# A nanobody interface with the Spo0A C-terminal domain

The target is the C-terminal domain of sporulation initiation factor Spo0A from unclassified Caudoviricetes.

Target sequence: MNNRDEIKQELIGLGFNVNSKGIAYFIDAIEYIKENTLEWETMTIYEFIAKKHNSTISRVERTMRFAIEPAIKNIQEKYRYYYKINTSKFLNLIRIQMI

Starting nanobody, numbered sequentially along the chain: QVQLQESGGGLVQAGESLRLSCAASGGRLTNYALGWFRQAPGKEREFVASIKDFGLGTYAMDFVKGRFTISRDNSKNTLYLQMNSLKPEDTAVYYCAAGNLLSRVRRPEEYDYWGQGTQVTVSS

Modelled complex:
Amino acid sequence: MNNRDEIKQELIGLGFNVNSKGIAYFIDAIEYIKENTLEWETMTIYEFIAKKHNSTISRVERTMRFAIEPAIKNIQEKYRYYYKINTSKFLNLIRIQMI
Amino acid sequence: QVQLQESGGGLVQAGESLRLSCAASGGRLTNYALGWFRQAPGKEREFVASIKDFGLGTYAMDFVKGRFTISRDNSKNTLYLQMNSLKPEDTAVYYCAAGNLLSRVRRPEEYDYWGQGTQVTVSS
Repeated sequence: MNNRDEIKQELIGLGFNVNSKGIAYFIDAIEYIKENTLEWETMTIYEFIAKKHNSTISRVERTMRFAIEPAIKNIQEKYRYYYKINTSKFLNLIRIQMI
Repeated sequence: QVQLQESGGGLVQAGESLRLSCAASGGRLTNYALGWFRQAPGKEREFVASIKDFGLGTYAMDFVKGRFTISRDNSKNTLYLQMNSLKPEDTAVYYCAAGNLLSRVRRPEEYDYWGQGTQVTVSS
């Protein structure tokens, strides 16, 4: 796993806002995927982040959904995946590279 | 689209080290699966190592495992191959390549963009 700063810079390069709470949640999600590549669901990732940040699953989901919006076109180009991108699909595209 | 240029090759003695660089322009390396290949005279191009996005999924072939390390510096948009404990059988032209992040194969046909190559020669 690259350190958190490298993950953050890659996310900023995709269009994530550096000052958003959501970018921190995506960093946590990517670190989680590295450690749990075979047995995860998006809900499990939301639960992990919610516990870490003393928040709720609903707030985490909404925060990440808002944060990914400016990056969608760049994510589609990066993975050559030209269908709808949501949080779950983006995280799954990252996970696929681990297996 | 992305253009790749290798550098850092040369003549070294067995047991020495070299670091190869692959500078990219016209695109960001974080958008590609990246690999190093090598080709000795009279032989087919051989996969050496690969790296994918977010620093995930680094892999190196057994014949170089423990001696070669693939890495990437995103701020310089540059891919590296650190080559330690070099042997005469490592003598080859080394190529960097960029391909689809969702590919898992180690074949040259899976990579879309290639550098011109840099010669590495290891004398005994």

All structures and binding effects here are computational predictions, not experimental measurements.

## CDR2 and the target helices

Trial 1 makes the binder mutations F54S and L56S in CDR2, and predicted affinity is far lower. In the parent sequence, the best design so far, F54 lies against target I7, E10, L11, I30 and I94, while L56 rests on target K34 and M98. The variant cannot be placed reliably on the target. Small, polar serines probably leave this largely hydrophobic surface uncovered, though the two effects cannot be separated.

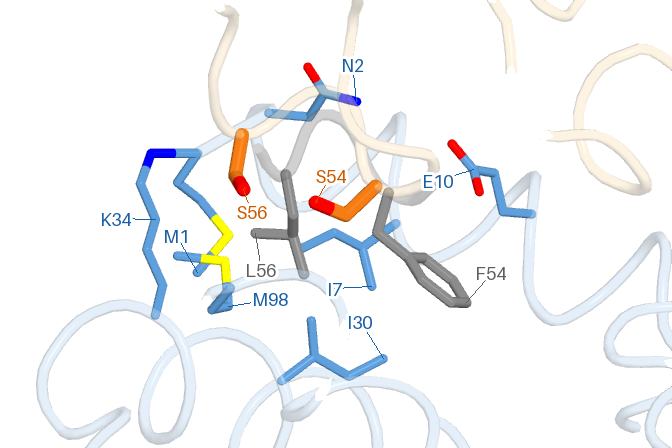
F54S and L56S, laid onto the parent pose near target I7, I30, K34 and M98, with old side chains gray, new ones orange and target residues blue. In every panel, a dashed line is a polar contact in that particular model; some don't hold up in repeat predictions, and the text doesn't count them.

Trial 2 combines T30N, N31S and Y32E in CDR1 and is strongly disfavored by the calculation. Originally T30 touches target E10 and hydrogen-bonds through its backbone to target K78, N31 leans on that lysine, and Y32 grazes target R80. No dependable binding mode emerges, so the responsible mutation is unknown.

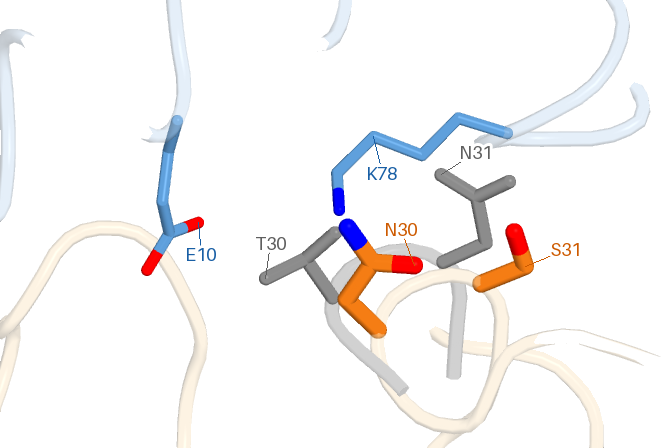
T30N and N31S beside target E10 and K78.

Trial 3, F54L alone, leaves predicted affinity about unchanged. Leucine keeps the backbone hydrogen bond to target E10 and the packing against target E10, L11, I30 and I94, but no longer reaches I7. Nearby contacts shift: D53 loses its hydrogen bond to target Y79, for example, while the G55 backbone gains one to target K34. An aliphatic side chain appears to serve as well as an aromatic ring here. The parent sequence is retained.

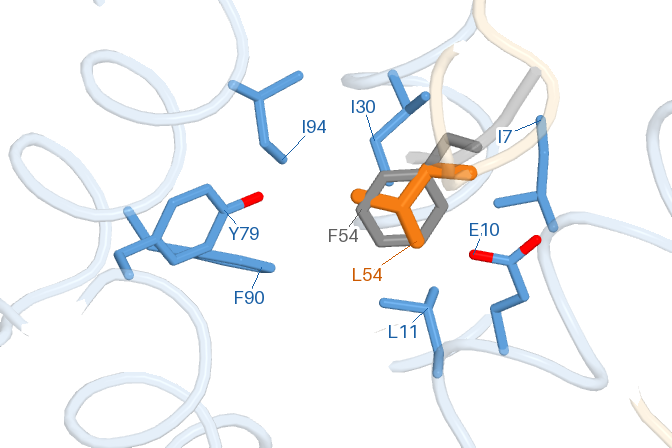
F54L among target I7, E10, L11, I30 and I94.

In trial 4, F54Y with the CDR3 mutation R104K is predicted to destabilize the complex severely. R104 has no persistent target contact, whereas F54 sits on the hydrophobic patch. Burying a tyrosine hydroxyl there could be costly, but with paired mutations and no trustworthy model of the variant, this remains an inference.

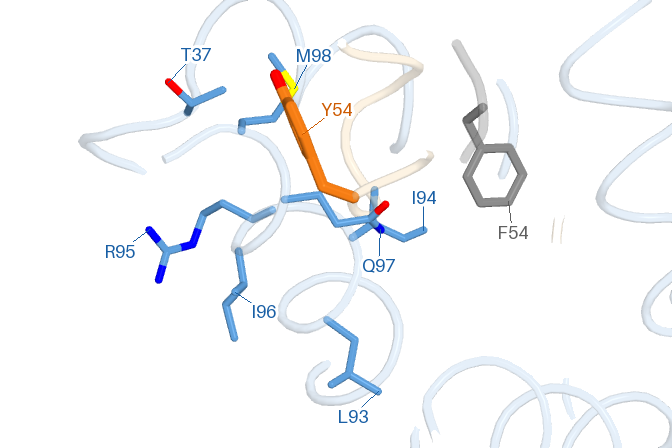
F54Y, laid onto the parent pose, with target L93, I94, Q97 and M98.

Trial 5 introduces G55R and comes out far behind in the prediction. The glycine only brushes target E10, while arginine lies against target E6 and forms a salt bridge with it. This added contact does not explain the loss. The loop may need glycine's small size or backbone freedom, and a surface salt bridge often repays little of the cost of removing water from its charges.

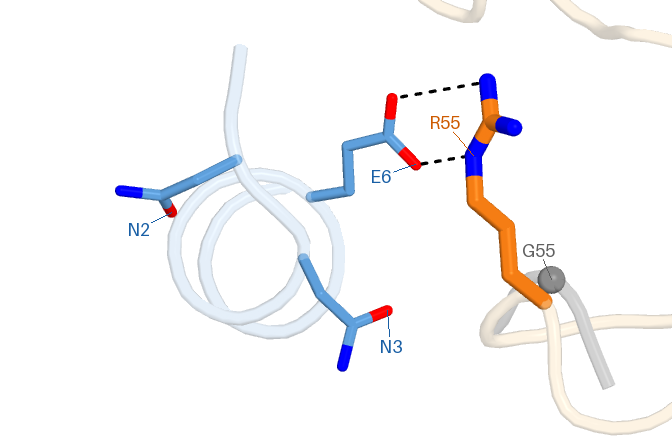
G55R near target N2, N3 and E6.

## The loops around target K78, Y79, R80 and Q97

Trial 6 carries N31Q, L56Q and L101W, and is predicted to bind much more weakly. In the parent sequence, N31 meets target K78, L56 covers target K34 and M98, and L101 in CDR3 fits against target K78, Y79 and Q97. The variant's placement is uncertain. Added polarity at position 56 and added bulk at 101 are both plausible causes.

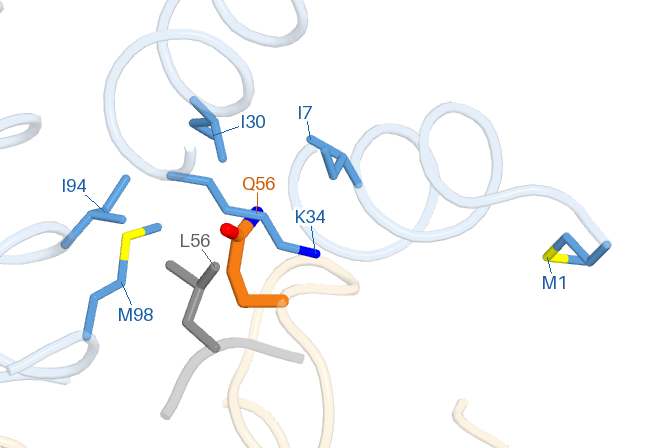
L56Q with target K34, I94 and M98.

Trial 7, Y32W, comes out about level in the prediction. Tryptophan packs against target R80, which tyrosine hardly reaches. Although aromatic rings often pair well with arginine, this contact brings no evident advantage, and the mutation is not carried forward.

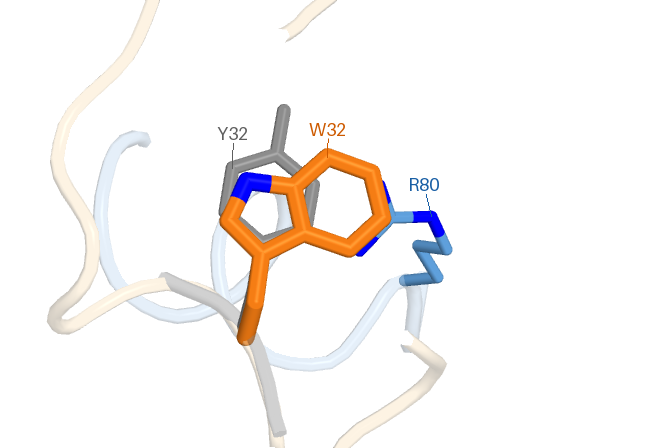
Y32W beside target R80.

Trial 8 alters CDR3 with G99L, L101V and R104H, and the calculation strongly disfavors it. Of the original residues, only L101 steadily touches the target, at K78, Y79 and Q97. Valine may be too short to span that surface, or replacing G99 may distort the loop. There is no reliable bound structure to distinguish these possibilities.

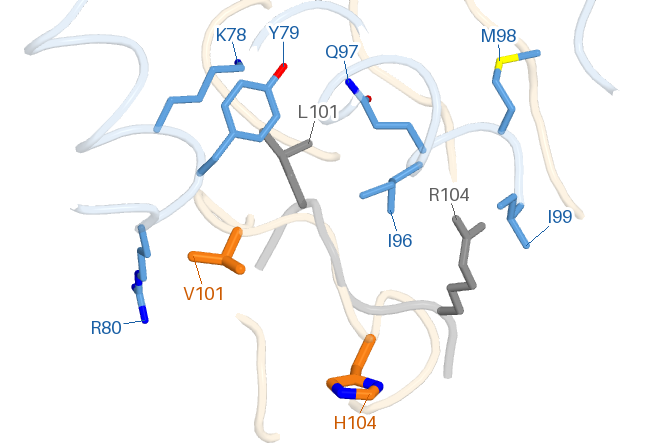
L101V and R104H with target K78, Y79, R80 and Q97.

With D53S and G57P in trial 9, predicted affinity is far lower. D53 forms a salt bridge with target K78 and hydrogen bonds with target Y79 and Q97, while G57 skims target Q97 and M98. The variant finds no convincing orientation. Serine removes a charge and proline restricts the backbone, but this trial cannot assign the loss to either.

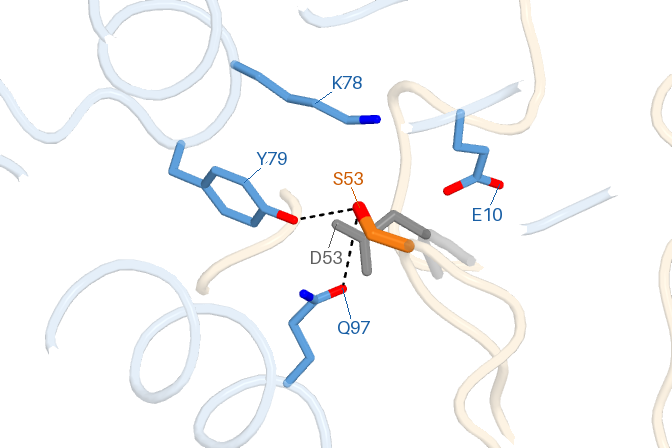
D53S among target E10, K78, Y79 and Q97.

Trial 10 joins T30N, Y32I and G55R, which together are predicted to destabilize the complex greatly. In the parent sequence, T30 links target E10 and K78, while Y32 and G55 make only glancing contact. The new contacts cannot be determined. G55R is strongly disfavored on its own and may suffice to explain the result.

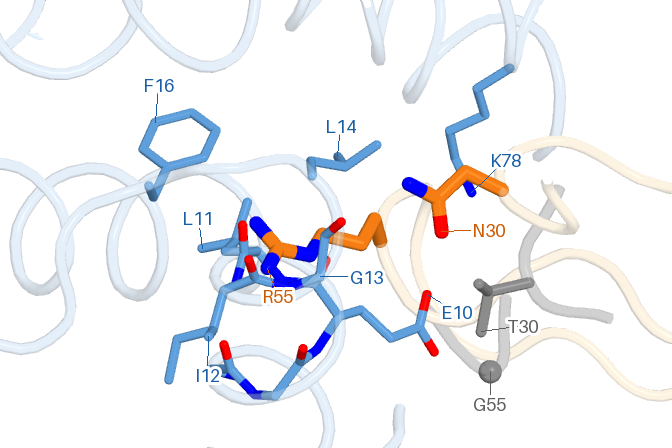
G55R and T30N, laid onto the parent pose, with target E10, G13 and K78.

Trial 11, R28M with L102I, is predicted to bind more weakly. Methionine cannot reproduce the hydrogen bond from R28 in CDR1 to the backbone of target G13. In CDR3, isoleucine keeps leucine's contact with target Y79 but loses target L93, and binder N31 also slips away from target K78. Either the polar or the packing losses could account for the decline.

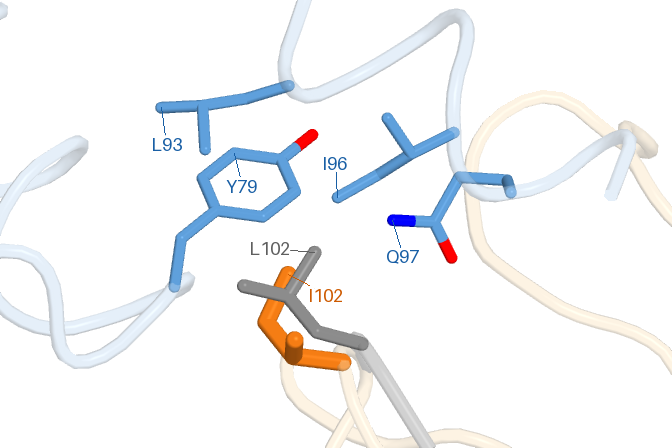
L102I near target Y79, L93, I96 and Q97.

Trial 12 makes R28S, T30S and K52I and falls far behind in the prediction. S30 preserves the backbone hydrogen bond to target K78, I52 keeps contact with target Q97, and both I52 and binder Y59 newly engage target M98. However, the bond to target G13 disappears, N31 and D53 stop packing against target K78, and D53 loses its hydrogen bond to target Y79. The gains around M98 apparently do not compensate, and the starting nanobody remains the parent sequence.

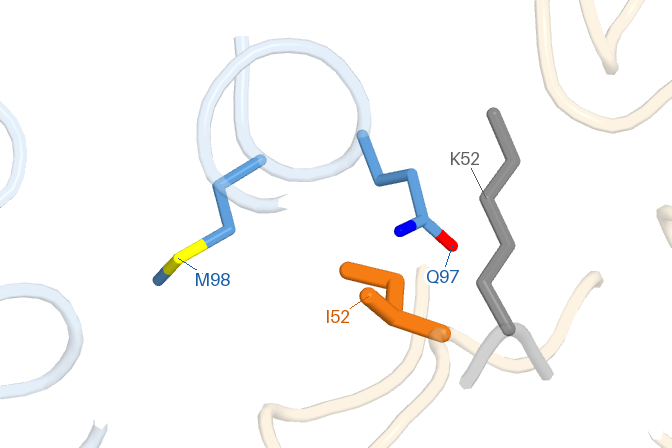
K52I beside target Q97 and M98.

## CDR3 and CDR2, at the rim and the center

Trial 13 introduces R104G and is favored by the calculation, so it becomes the parent sequence. Neither arginine nor glycine holds a lasting target contact, leaving the gain without a direct explanation. Glycine may let CDR3 settle into a more suitable conformation.

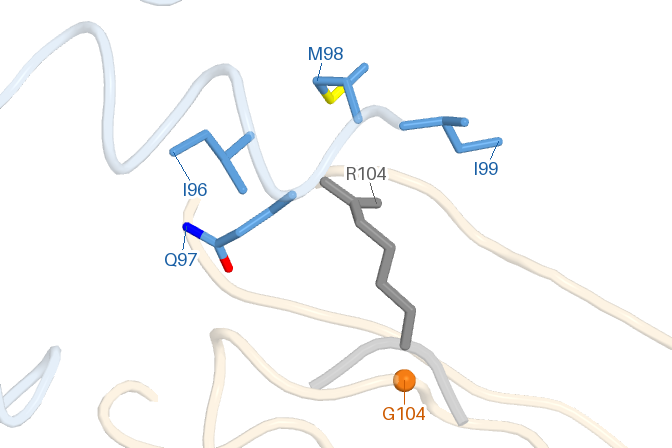
R104G with target I96, Q97, M98 and I99.

Trial 14 adds D53S, F54L and D112E and is predicted to bind more tightly, so all three are carried forward. S53 gives up the salt bridge to target K78 and the contacts with Y79, but hydrogen-bonds to target K78 and Q97. L54 covers less of the patch than phenylalanine, retaining target L11 and I94 and its backbone bond to E10. E112 preserves the salt bridge to target R80. Elsewhere, binder L102 shifts from target L93 toward I96 and Q97, while K52 and L56 lose packing against target Q97 and K34, respectively.

No single mutation can be credited, and F54L alone is about neutral in trial 3. The charge at position 53 is evidently dispensable in this setting, which makes proline the likelier suspect in trial 9.

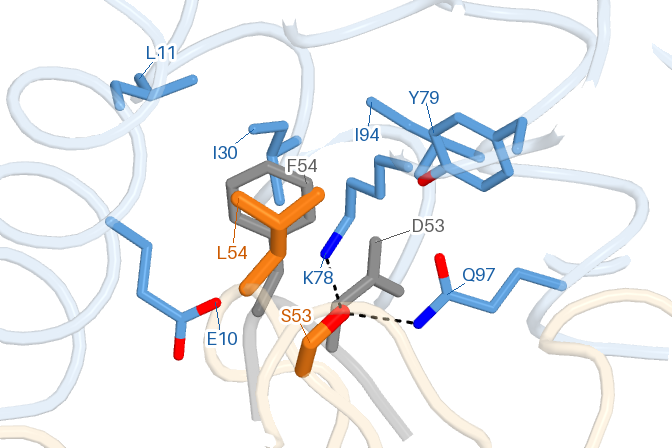
F54L and D53S among target E10, L11, K78, I94 and Q97.

Trial 15 restores arginine with G104R, and predicted affinity is lower. Again, neither residue steadily touches the target. The preference for glycine thus holds in two sequence backgrounds, which suggests an indirect effect through loop shape or charge. G104 stays.

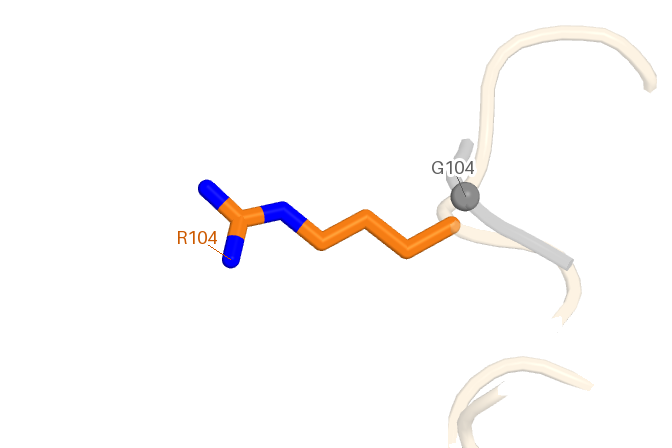
G104R, with no target residue close enough to be drawn.

In trial 16, G55R and L56N are predicted to destabilize the complex sharply. In the current parent sequence, the G55 backbone hydrogen-bonds to target K34, and L56 lies across target I94, Q97 and M98. The variant yields no credible docked arrangement. Its outcome agrees with the earlier G55R trials, so any separate cost of asparagine is hidden.

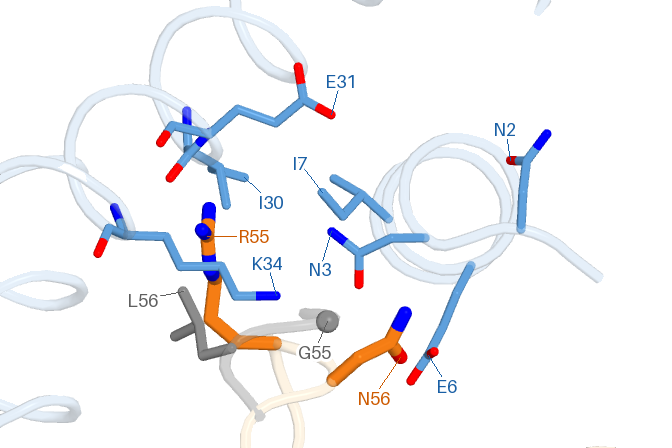
G55R and L56N, laid onto the parent pose, near target E6, I7, I30 and K34.

Trial 17 pairs L34V with L101I and is predicted to stabilize the complex, so both are kept. Binder position 34 in CDR1 has no sustained target contact before or after, and I101 meets the same target K78, Y79 and Q97 as leucine. The contacts therefore do not explain the gain. These β-branched side chains may subtly improve the fit at the interface or the packing within the nanobody.

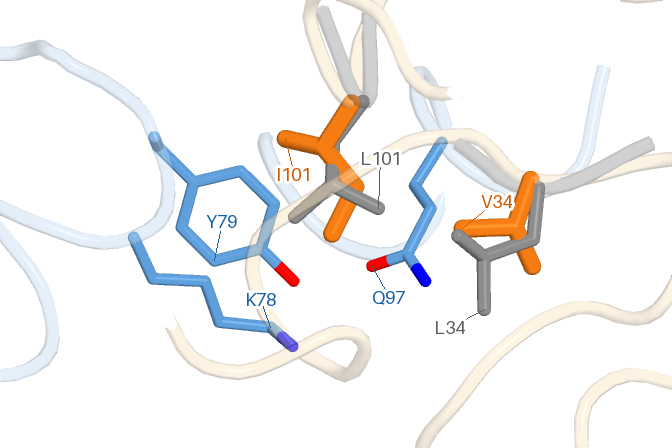
L101I and L34V with target K78, Y79 and Q97.

## The interface as a whole

The best design is that of trial 17, which carries L34V, D53S, F54L, L101I, R104G and D112E. Its predicted affinity is far higher than that of the starting nanobody, and its interface is modelled with confidence.

Final sequence: QVQLQESGGGLVQAGESLRLSCAASGGRLTNYAVGWFRQAPGKEREFVASIKSLGLGTYAMDFVKGRFTISRDNSKNTLYLQMNSLKPEDTAVYYCAAGNILSGVRRPEEYEYWGQGTQVTVSS

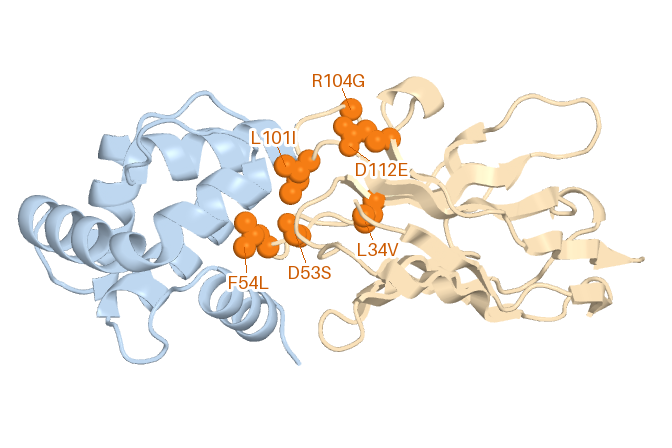
The final complex, with the target pale blue, the binder pale orange and side chains that differ from the start as orange spheres.

The predictions favor hydrophobic side chains against the target's helices. Binder position 54 takes leucine or phenylalanine against target L11 and I94, and L56 covers target I94, Q97 and M98. In CDR3, I101 and L102 provide aliphatic packing around target Y79 and Q97.

The favored design surrounds these with polar contacts. Position 53 offers a short hydrogen-bonding side chain, serine or aspartate, to target K78 and Q97. The T30 backbone bonds to target K78, and K52 to the backbone of target Q97. An acidic residue at 112 pairs with target R80. In the framework, R72 forms salt bridges with target E6 and E10, and N74 hydrogen-bonds to target E10, although neither is tested by mutation.

The calculation prefers glycine to arginine at binder positions 55 and 104, even where arginine adds a salt bridge. Evidence from combined mutations, which is less certain, argues against polar replacements at 54 and 56, proline at 57, tryptophan or valine at 101, and removal of R28. Overall, the predictions favor keeping the hydrophobic contacts and their polar neighbors while leaving the loops room to fit.